Student: What surface of the target does this antibody Fv cover?

Tutor: It covers a patch of helices and loops, along with the C-terminal tail, on a type IV toxin-antitoxin system AbiEi family antitoxin from Adlercreutzia equolifaciens. Our sequence may be just one domain of that protein. All the structures and outcomes we discuss are a model's predictions, and none is verified by experiment.

Student: The target sequence is: DQIPATRMVSGSSFVRVSTVGATMLDVAADPDLSGGLDNAATVIAELAWENNRFMDDVLTAAPAHSAAAVRRLGWILEHVAEIDGLDDLARASTKKGASPSYLSPNAPRGGSLNVRWNIFMNKEVDPDI

The starting antibody, numbered sequentially along each chain, is: VH: QVQLVQSGAEVKKPGASVKVSCKASGYTFTDSTLTWVRQAPGQGLEWMGWIRPLSGSTNYAQRLQGRVTMTTDTSTSTAYMELRSLRSDDTAVYYCARRVVPDDTDSRYYRGPWGQGTLVTVSS VL: DIQMTQSPSSLSASVGDRVTITCRASQSVWKNLNWYQQKPGKAPKLLISAASTLQSGVPSRFSGSGSGTDFTLTISSLQPDDFATYYCQQKFGDTQTFGQGTKLEIK

This is the structural model for those sequences.
Amino acid sequence: DQIPATRMVSGSSFVRVSTVGATMLDVAADPDLSGGLDNAATVIAELAWENNRFMDDVLTAAPAHSAAAVRRLGWILEHVAEIDGLDDLARASTKKGASPSYLSPNAPRGGSLNVRWNIFMNKEVDPDI
Amino acid sequence: QVQLVQSGAEVKKPGASVKVSCKASGYTFTDSTLTWVRQAPGQGLEWMGWIRPLSGSTNYAQRLQGRVTMTTDTSTSTAYMELRSLRSDDTAVYYCARRVVPDDTDSRYYRGPWGQGTLVTVSS
Amino acid sequence: DIQMTQSPSSLSASVGDRVTITCRASQSVWKNLNWYQQKPGKAPKLLISAASTLQSGVPSRFSGSGSGTDFTLTISSLQPDDFATYYCQQKFGDTQTFGQGTKLEIK
């Protein structure tokens, strides 16, 4: 899922590069490919801190991603990266469906419901940051 | 009710150190960053740095690098700010503040108190 | 570090006036911008978080707007209790710097 992508001009050709937002959503969609939820959270937070326009990218890419990916990303940005101003993303995440998602795709189902993100807190996140 | 209660006023000589405490209650201490801010008499607010209690990670204002250490004790829900090699222009009220976080049941409201402040006077 | 510049540094106004205070960031902070009110001898009081979210117990005459680099605090009809110093604060990335403050005085 490399939709959307930023085009860059290099000499006489364009180079396609995935946006930071698409990357964050991909990491949130499949935390195990990043080495698990803790490492996924670390990667997302570092990307957010290093890219001051990341939210425009996230909002552009979010329609093409699952409810779970958007909700996990939103919670991680808010609680791990400590990014404020995520109300638009939270609203977008709830429009994707009524059934709650799970913070961890692989942990046992359960945990308290975070109503703002419509996500069960079924695993503690302990990032290395 | 979220509270941050700071240690009392201190008077120090130049070259000494001060360690100000900030005891938190009413929330899960490791869930939010704590920030230290100071204000010299008649001056504006100066960000000093923050600490994430869960990981112990810190970041300090560039002006204070090498002189400041921020720590936490999660067993007592207490944050500490130590400022070394004090100078007269370190005279200020020192505040701790919790990161403002959205209420997880009503996203229109954020909660993040400030401590009452600790006056540190540095005079020869 | 992200520099925050408030304007004006001081302002004289009368009860009932509409007051606007601006804050400019040296680089985008998106919506990670707070507004505080401070009265002499007191800790700052949070008025607005996330650029525009009014805090509980803050009168509706206060509002905030903006994103990216340019932010505005507006008081729609100034009251006697509003004479204070106002600060913006960015909370994006690794730092949490403040504007230099705007002192709002009775004309």

Each candidate is compared with the parent sequence, the best design so far. What happens with heavy-chain L54Y + light-chain F92L?

Tutor: Predicted affinity decreases sharply. In the parent, heavy-chain L54 in CDR-H2 only grazes target V125 and D126, while light-chain F92 in CDR-L3 rests against target N52, F54 and I83. The model cannot place the candidate reliably. Leucine may fill the space of the aromatic ring poorly, but either change could be responsible.

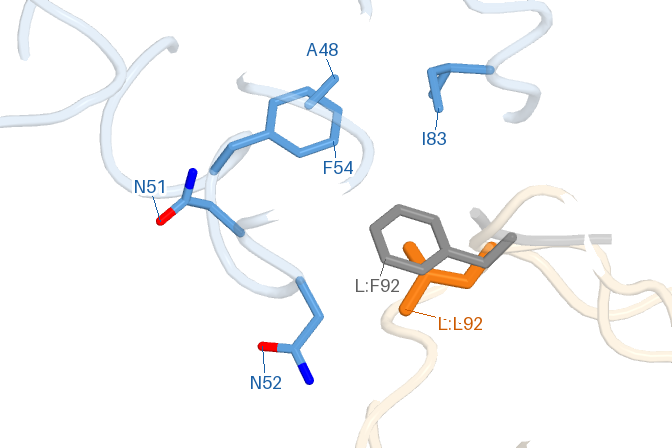
Light-chain F92L is overlaid on the parent pose near target N52, F54 and I83, with the old side chain gray, the new one orange and the target blue. Here and below, any dashes link polar atoms that lie close in one sampled model; the text follows the consensus of the predictions, so the two can differ.

Student: And heavy-chain R99Q+S107T?

Tutor: It is much less likely to bind, by the model, and has no dependable pose. Both positions are in CDR-H3. S107 just brushes target D87, but R99 forms a salt bridge with target D84, lies against E82 and hydrogen bonds to the backbone of E78 and E82. Glutamine is shorter and neutral, so I suspect it cannot serve this acidic stretch.

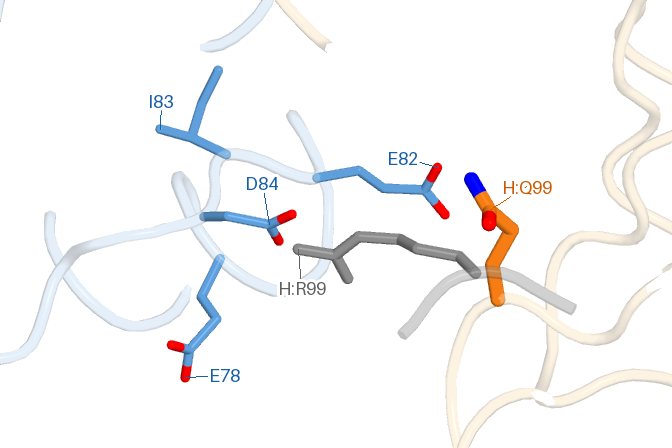
Heavy-chain R99Q is overlaid on the parent pose beside target E78, E82, I83 and D84.

Student: How does heavy-chain D104Q + light-chain G93E fare?

Tutor: It underperforms badly in silico, with an uncertain pose. Heavy-chain D104 makes a backbone-to-backbone hydrogen bond with target R116, and light-chain G93 is at the fringe of target W49. Glutamine could make the same backbone bond, so these contacts do not explain the result. Replacing glycine might strain CDR-L3.

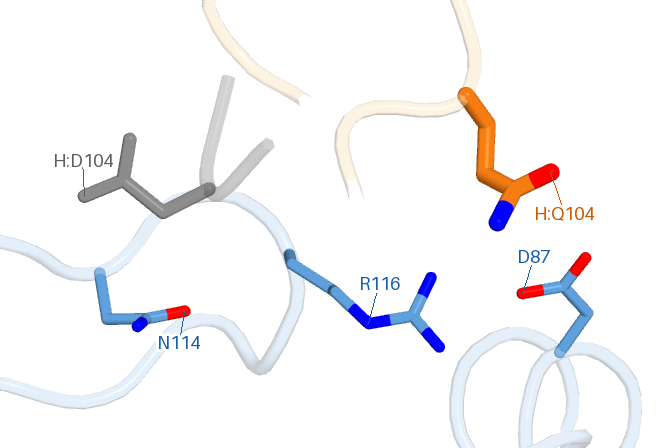
Heavy-chain D104Q is overlaid on the parent pose near target D87, N114 and R116.

Student: What about heavy-chain D31N+R52W?

Tutor: Predicted binding is greatly reduced, and no convincing complex emerges. D31 in CDR-H1 has no consistent target contact, whereas R52 in CDR-H2 leans on target W49 and pairs with the charge of E82. Tryptophan adds bulk and cannot form that salt bridge, making it the likelier cause.

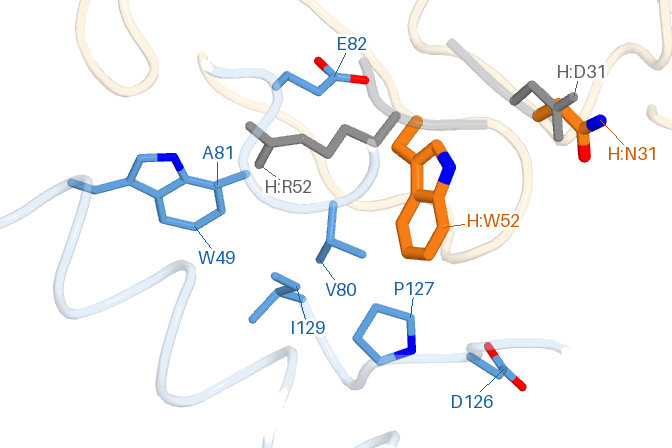
Heavy-chain R52W and D31N are overlaid on the parent pose, with target W49, E82 and I129 among the residues drawn.

Student: What does heavy-chain S57R+R99M do?

Tutor: Predicted affinity decreases. In CDR-H2, S57 hydrogen bonds to the backbone of target I129, while R57 simply lies against that residue. M99 keeps none of arginine's contacts with target E78, E82 and D84, consistent with a nonpolar side chain facing acids. Elsewhere, heavy-chain P102 loses its packing on target R116, and light-chain W30 loses I83.

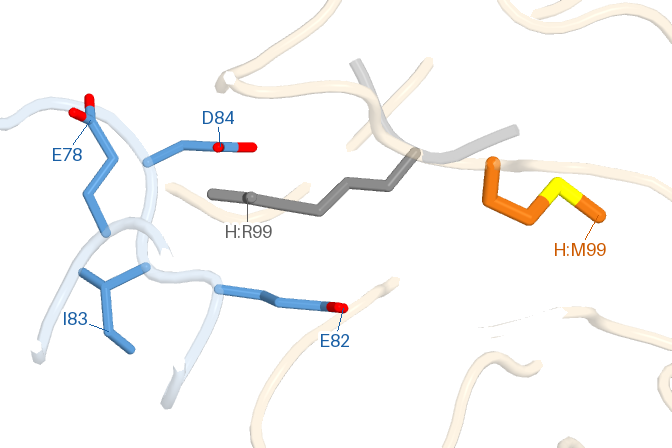
Heavy-chain R99M is shown with target E78, E82, I83 and D84.

Student: And heavy-chain D31L+R99A?

Tutor: This candidate is far less likely to bind, by the model, which finds no trustworthy pose. D31 has no steady contact to lose, but alanine at 99 offers neither the reach nor the charge to engage target E78, E82 and D84. That is the probable cause, though the pairing leaves it unproven.

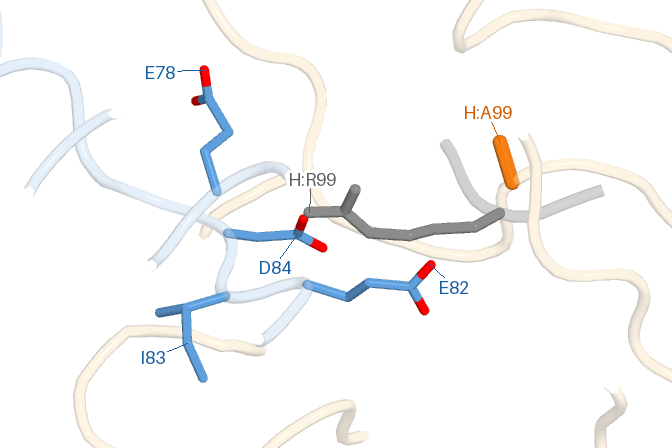
Heavy-chain R99A is overlaid on the parent pose by target E78, E82, I83 and D84.

Student: What happens with light-chain F92Y?

Tutor: Predicted binding is essentially unchanged, so the parent stays. Tyrosine keeps the ring against target N52, F54 and I83 and adds hydrogen bonds to the backbone of A48, N51 and N52. Light-chain K91 gains a salt bridge with target D84, but light-chain W30 in CDR-L1 trades target I83, G85 and L86 for L59. The gains and losses seem to cancel.

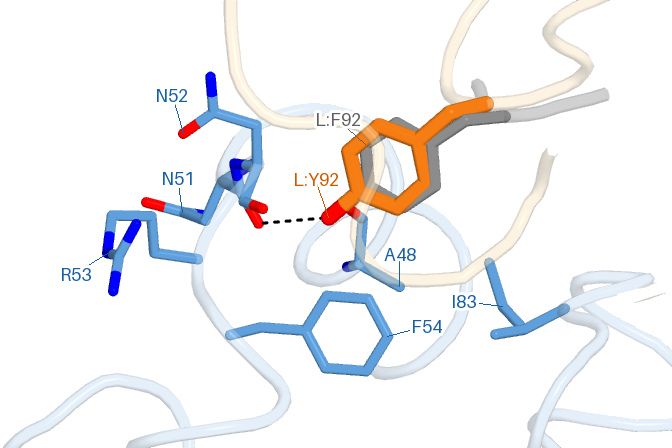
Light-chain F92Y is shown among target A48, N51, N52, F54 and I83.

Student: How about heavy-chain P102H?

Tutor: It underperforms in silico. P102 in CDR-H3 nestles against target E78 and R116, and with histidine the pose becomes uncertain. Proline is compact and restricts the backbone, so histidine may crowd the site or loosen the loop.

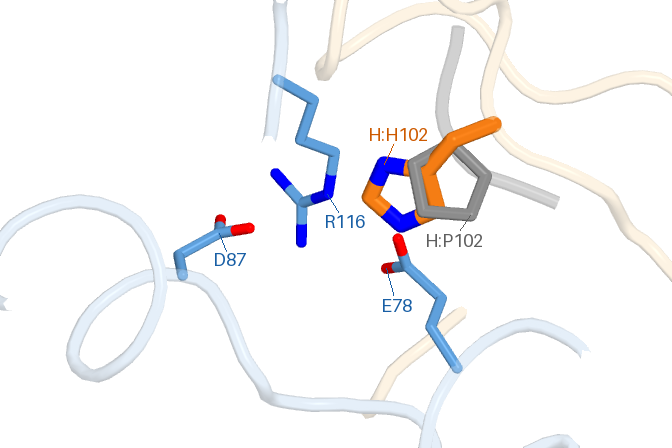
Heavy-chain P102H is shown near target E78, D87 and R116.

Student: And heavy-chain Y110N + light-chain N32K?

Tutor: There is a large drop in predicted affinity, with no reliable pose. Heavy-chain Y110 in CDR-H3 makes no lasting target contact, though it might support its loop. Light-chain N32 in CDR-L1 hydrogen bonds to the backbone of target D84. Lysine may be too long for that bond, however attractive its charge looks beside an aspartate.

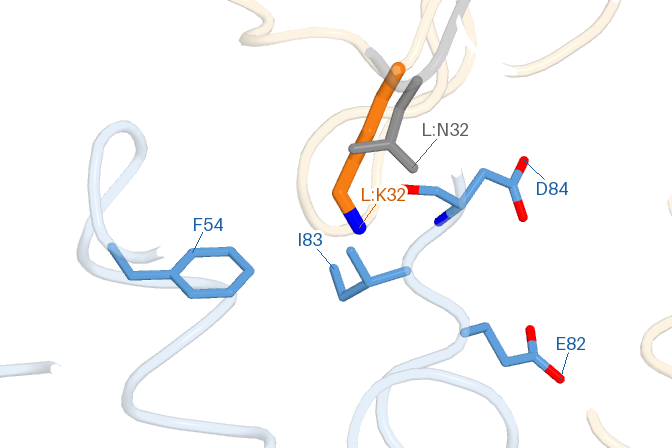
Light-chain N32K is overlaid on the parent pose near target F54, E82, I83 and D84.

Student: What comes of heavy-chain L54F+R99K?

Tutor: Predicted binding is strongly reduced, and the model again settles on no pose. Lysine keeps the charge facing target D84 but lacks arginine's broad guanidinium group, which can donate hydrogen bonds in several directions. Charge alone may be insufficient, although the ring at 54, near target V125 and D126, could also do harm.

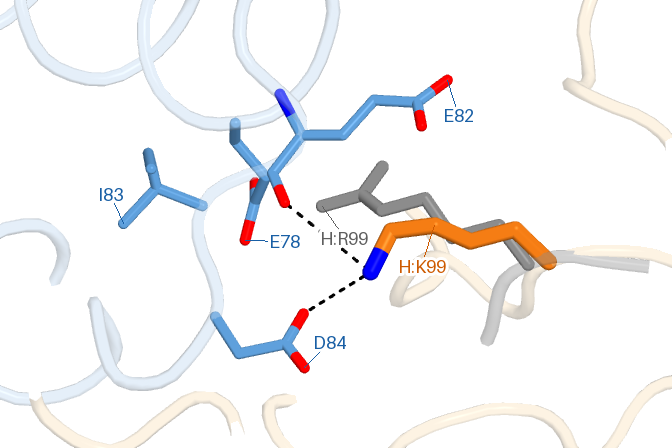
Heavy-chain R99K is shown beside target E78, E82, I83 and D84.

Student: What about heavy-chain T33S+R108E?

Tutor: Predicted affinity increases, and this becomes the parent sequence. T33 in CDR-H1 hydrogen bonds to target E82. Serine keeps that bond and adds another through its own backbone, while heavy-chain R52 gains packing on E82. Removing threonine's methyl group may let the glutamate settle closer. Position 108 in CDR-H3 has no steady contact before or after, but its charge reversal could still contribute.

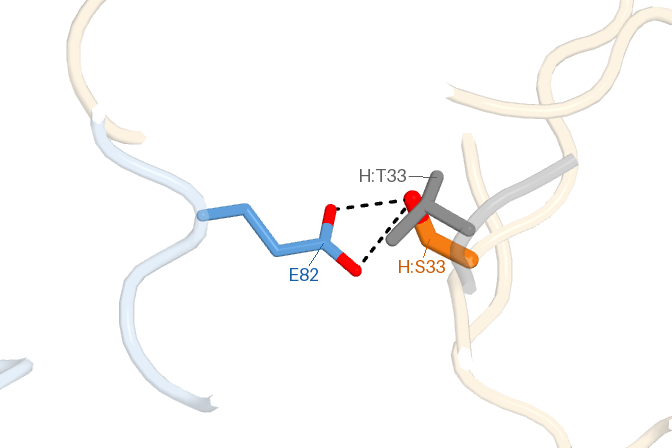
Heavy-chain T33S is shown with target E82.

Student: And heavy-chain S107E + light-chain K91R?

Tutor: It outperforms the new parent in silico, so both changes carry forward. The contacts do not explain why. Heavy-chain 107 has no consistent target contact with either residue. In CDR-L3, K91 has a salt bridge with target D84 in this parent, whereas R91 only skims E82 and D84.

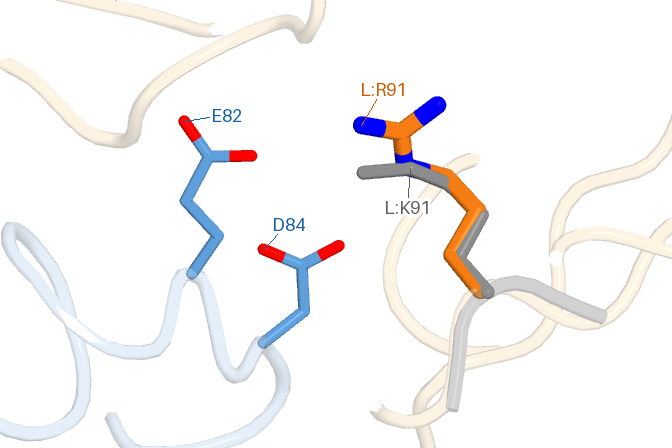
Light-chain K91R is shown near target E82 and D84.

Student: How does light-chain D94F do?

Tutor: Predicted binding is greatly improved, and it becomes the parent. D94 in CDR-L3 hardly reaches target W49, but phenylalanine packs against both W49 and E50. Heavy-chain W50 now meets target W49 too, and light-chain W30 gains a hydrogen bond to the backbone of target D84. The ring probably helps bury the target's tryptophan while removing a negative charge near E50. Here the credit belongs to a single change.

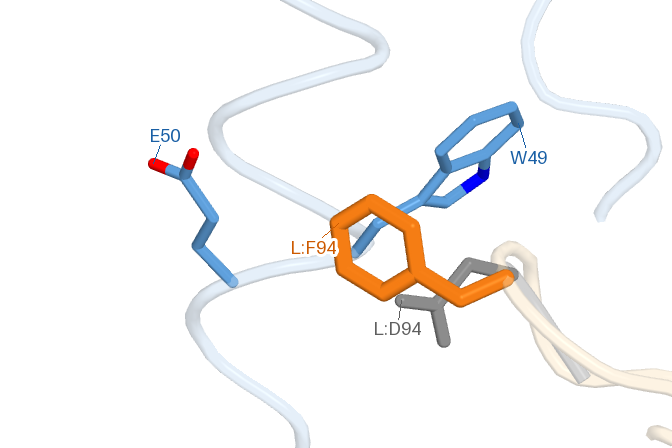
Light-chain D94F is shown with target W49 and E50.

Student: What happens with light-chain S28E+R91S?

Tutor: It is much less likely to bind, by the model, so the parent stays. S28 in CDR-L1 sits against target N52 and R53, and glutamate loses both contacts despite the nearby positive charge. R91 grazes target E82, while serine grazes D84 and G85 and removes a positive charge near those acids.

The interface also shifts. Heavy-chain S55 and P102 lose packing on target I129 and E78, respectively, and light-chain W30 loses its bond to D84. New contacts from heavy-chain S57, V101 and Y109 apparently do not compensate.

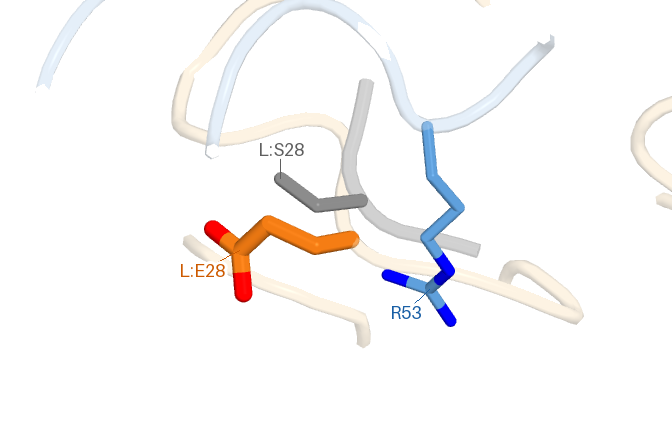
Light-chain S28E is shown near target R53, with the old binder overlaid on the new pose.

Student: Which design is best overall?

Tutor: The one with heavy-chain T33S+S107E+R108E and light-chain K91R+D94F. Its predicted binding is greatly improved over the start, and the model is confident in its interface.

Its sequence is: VH: QVQLVQSGAEVKKPGASVKVSCKASGYTFTDSSLTWVRQAPGQGLEWMGWIRPLSGSTNYAQRLQGRVTMTTDTSTSTAYMELRSLRSDDTAVYYCARRVVPDDTDEEYYRGPWGQGTLVTVSS VL: DIQMTQSPSSLSASVGDRVTITCRASQSVWKNLNWYQQKPGKAPKLLISAASTLQSGVPSRFSGSGSGTDFTLTISSLQPDDFATYYCQQRFGFTQTFGQGTKLEIK

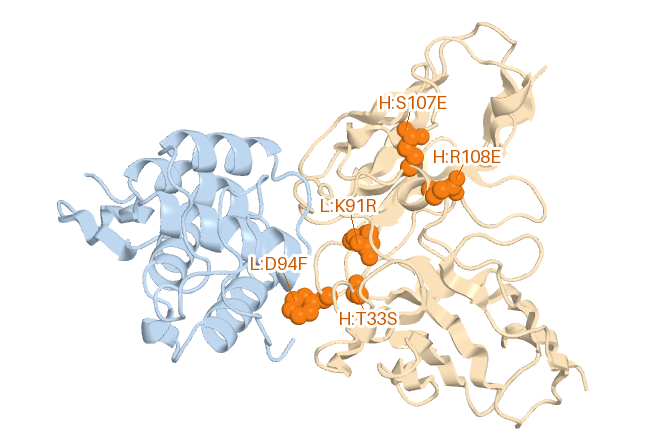
The whole final complex shows the target in pale blue, the binder in pale orange and the side chains that differ from the start as orange spheres.

Student: So what does this target want from a binder?

Tutor: The predictions favor arginines at heavy-chain 52 and 99 facing the acidic stretch from target E78 to D84, with short hydrogen-bonding residues at heavy-chain 33 and light-chain 32. They favor aromatic rings around target W49, F54 and M55: phenylalanine at light-chain 94, phenylalanine or tyrosine at light-chain 92, and the tryptophans at light-chain 30 and heavy-chain 50. Proline suits heavy-chain 102, and serines at heavy-chain 55 and 57 hold the target's tail.

They argue against histidine at heavy-chain 102 and aspartate at light-chain 94. With less certainty, since these changes come in pairs, they also discourage replacing either arginine, even with lysine at 99, or putting longer charged side chains at light-chain 28 and 32.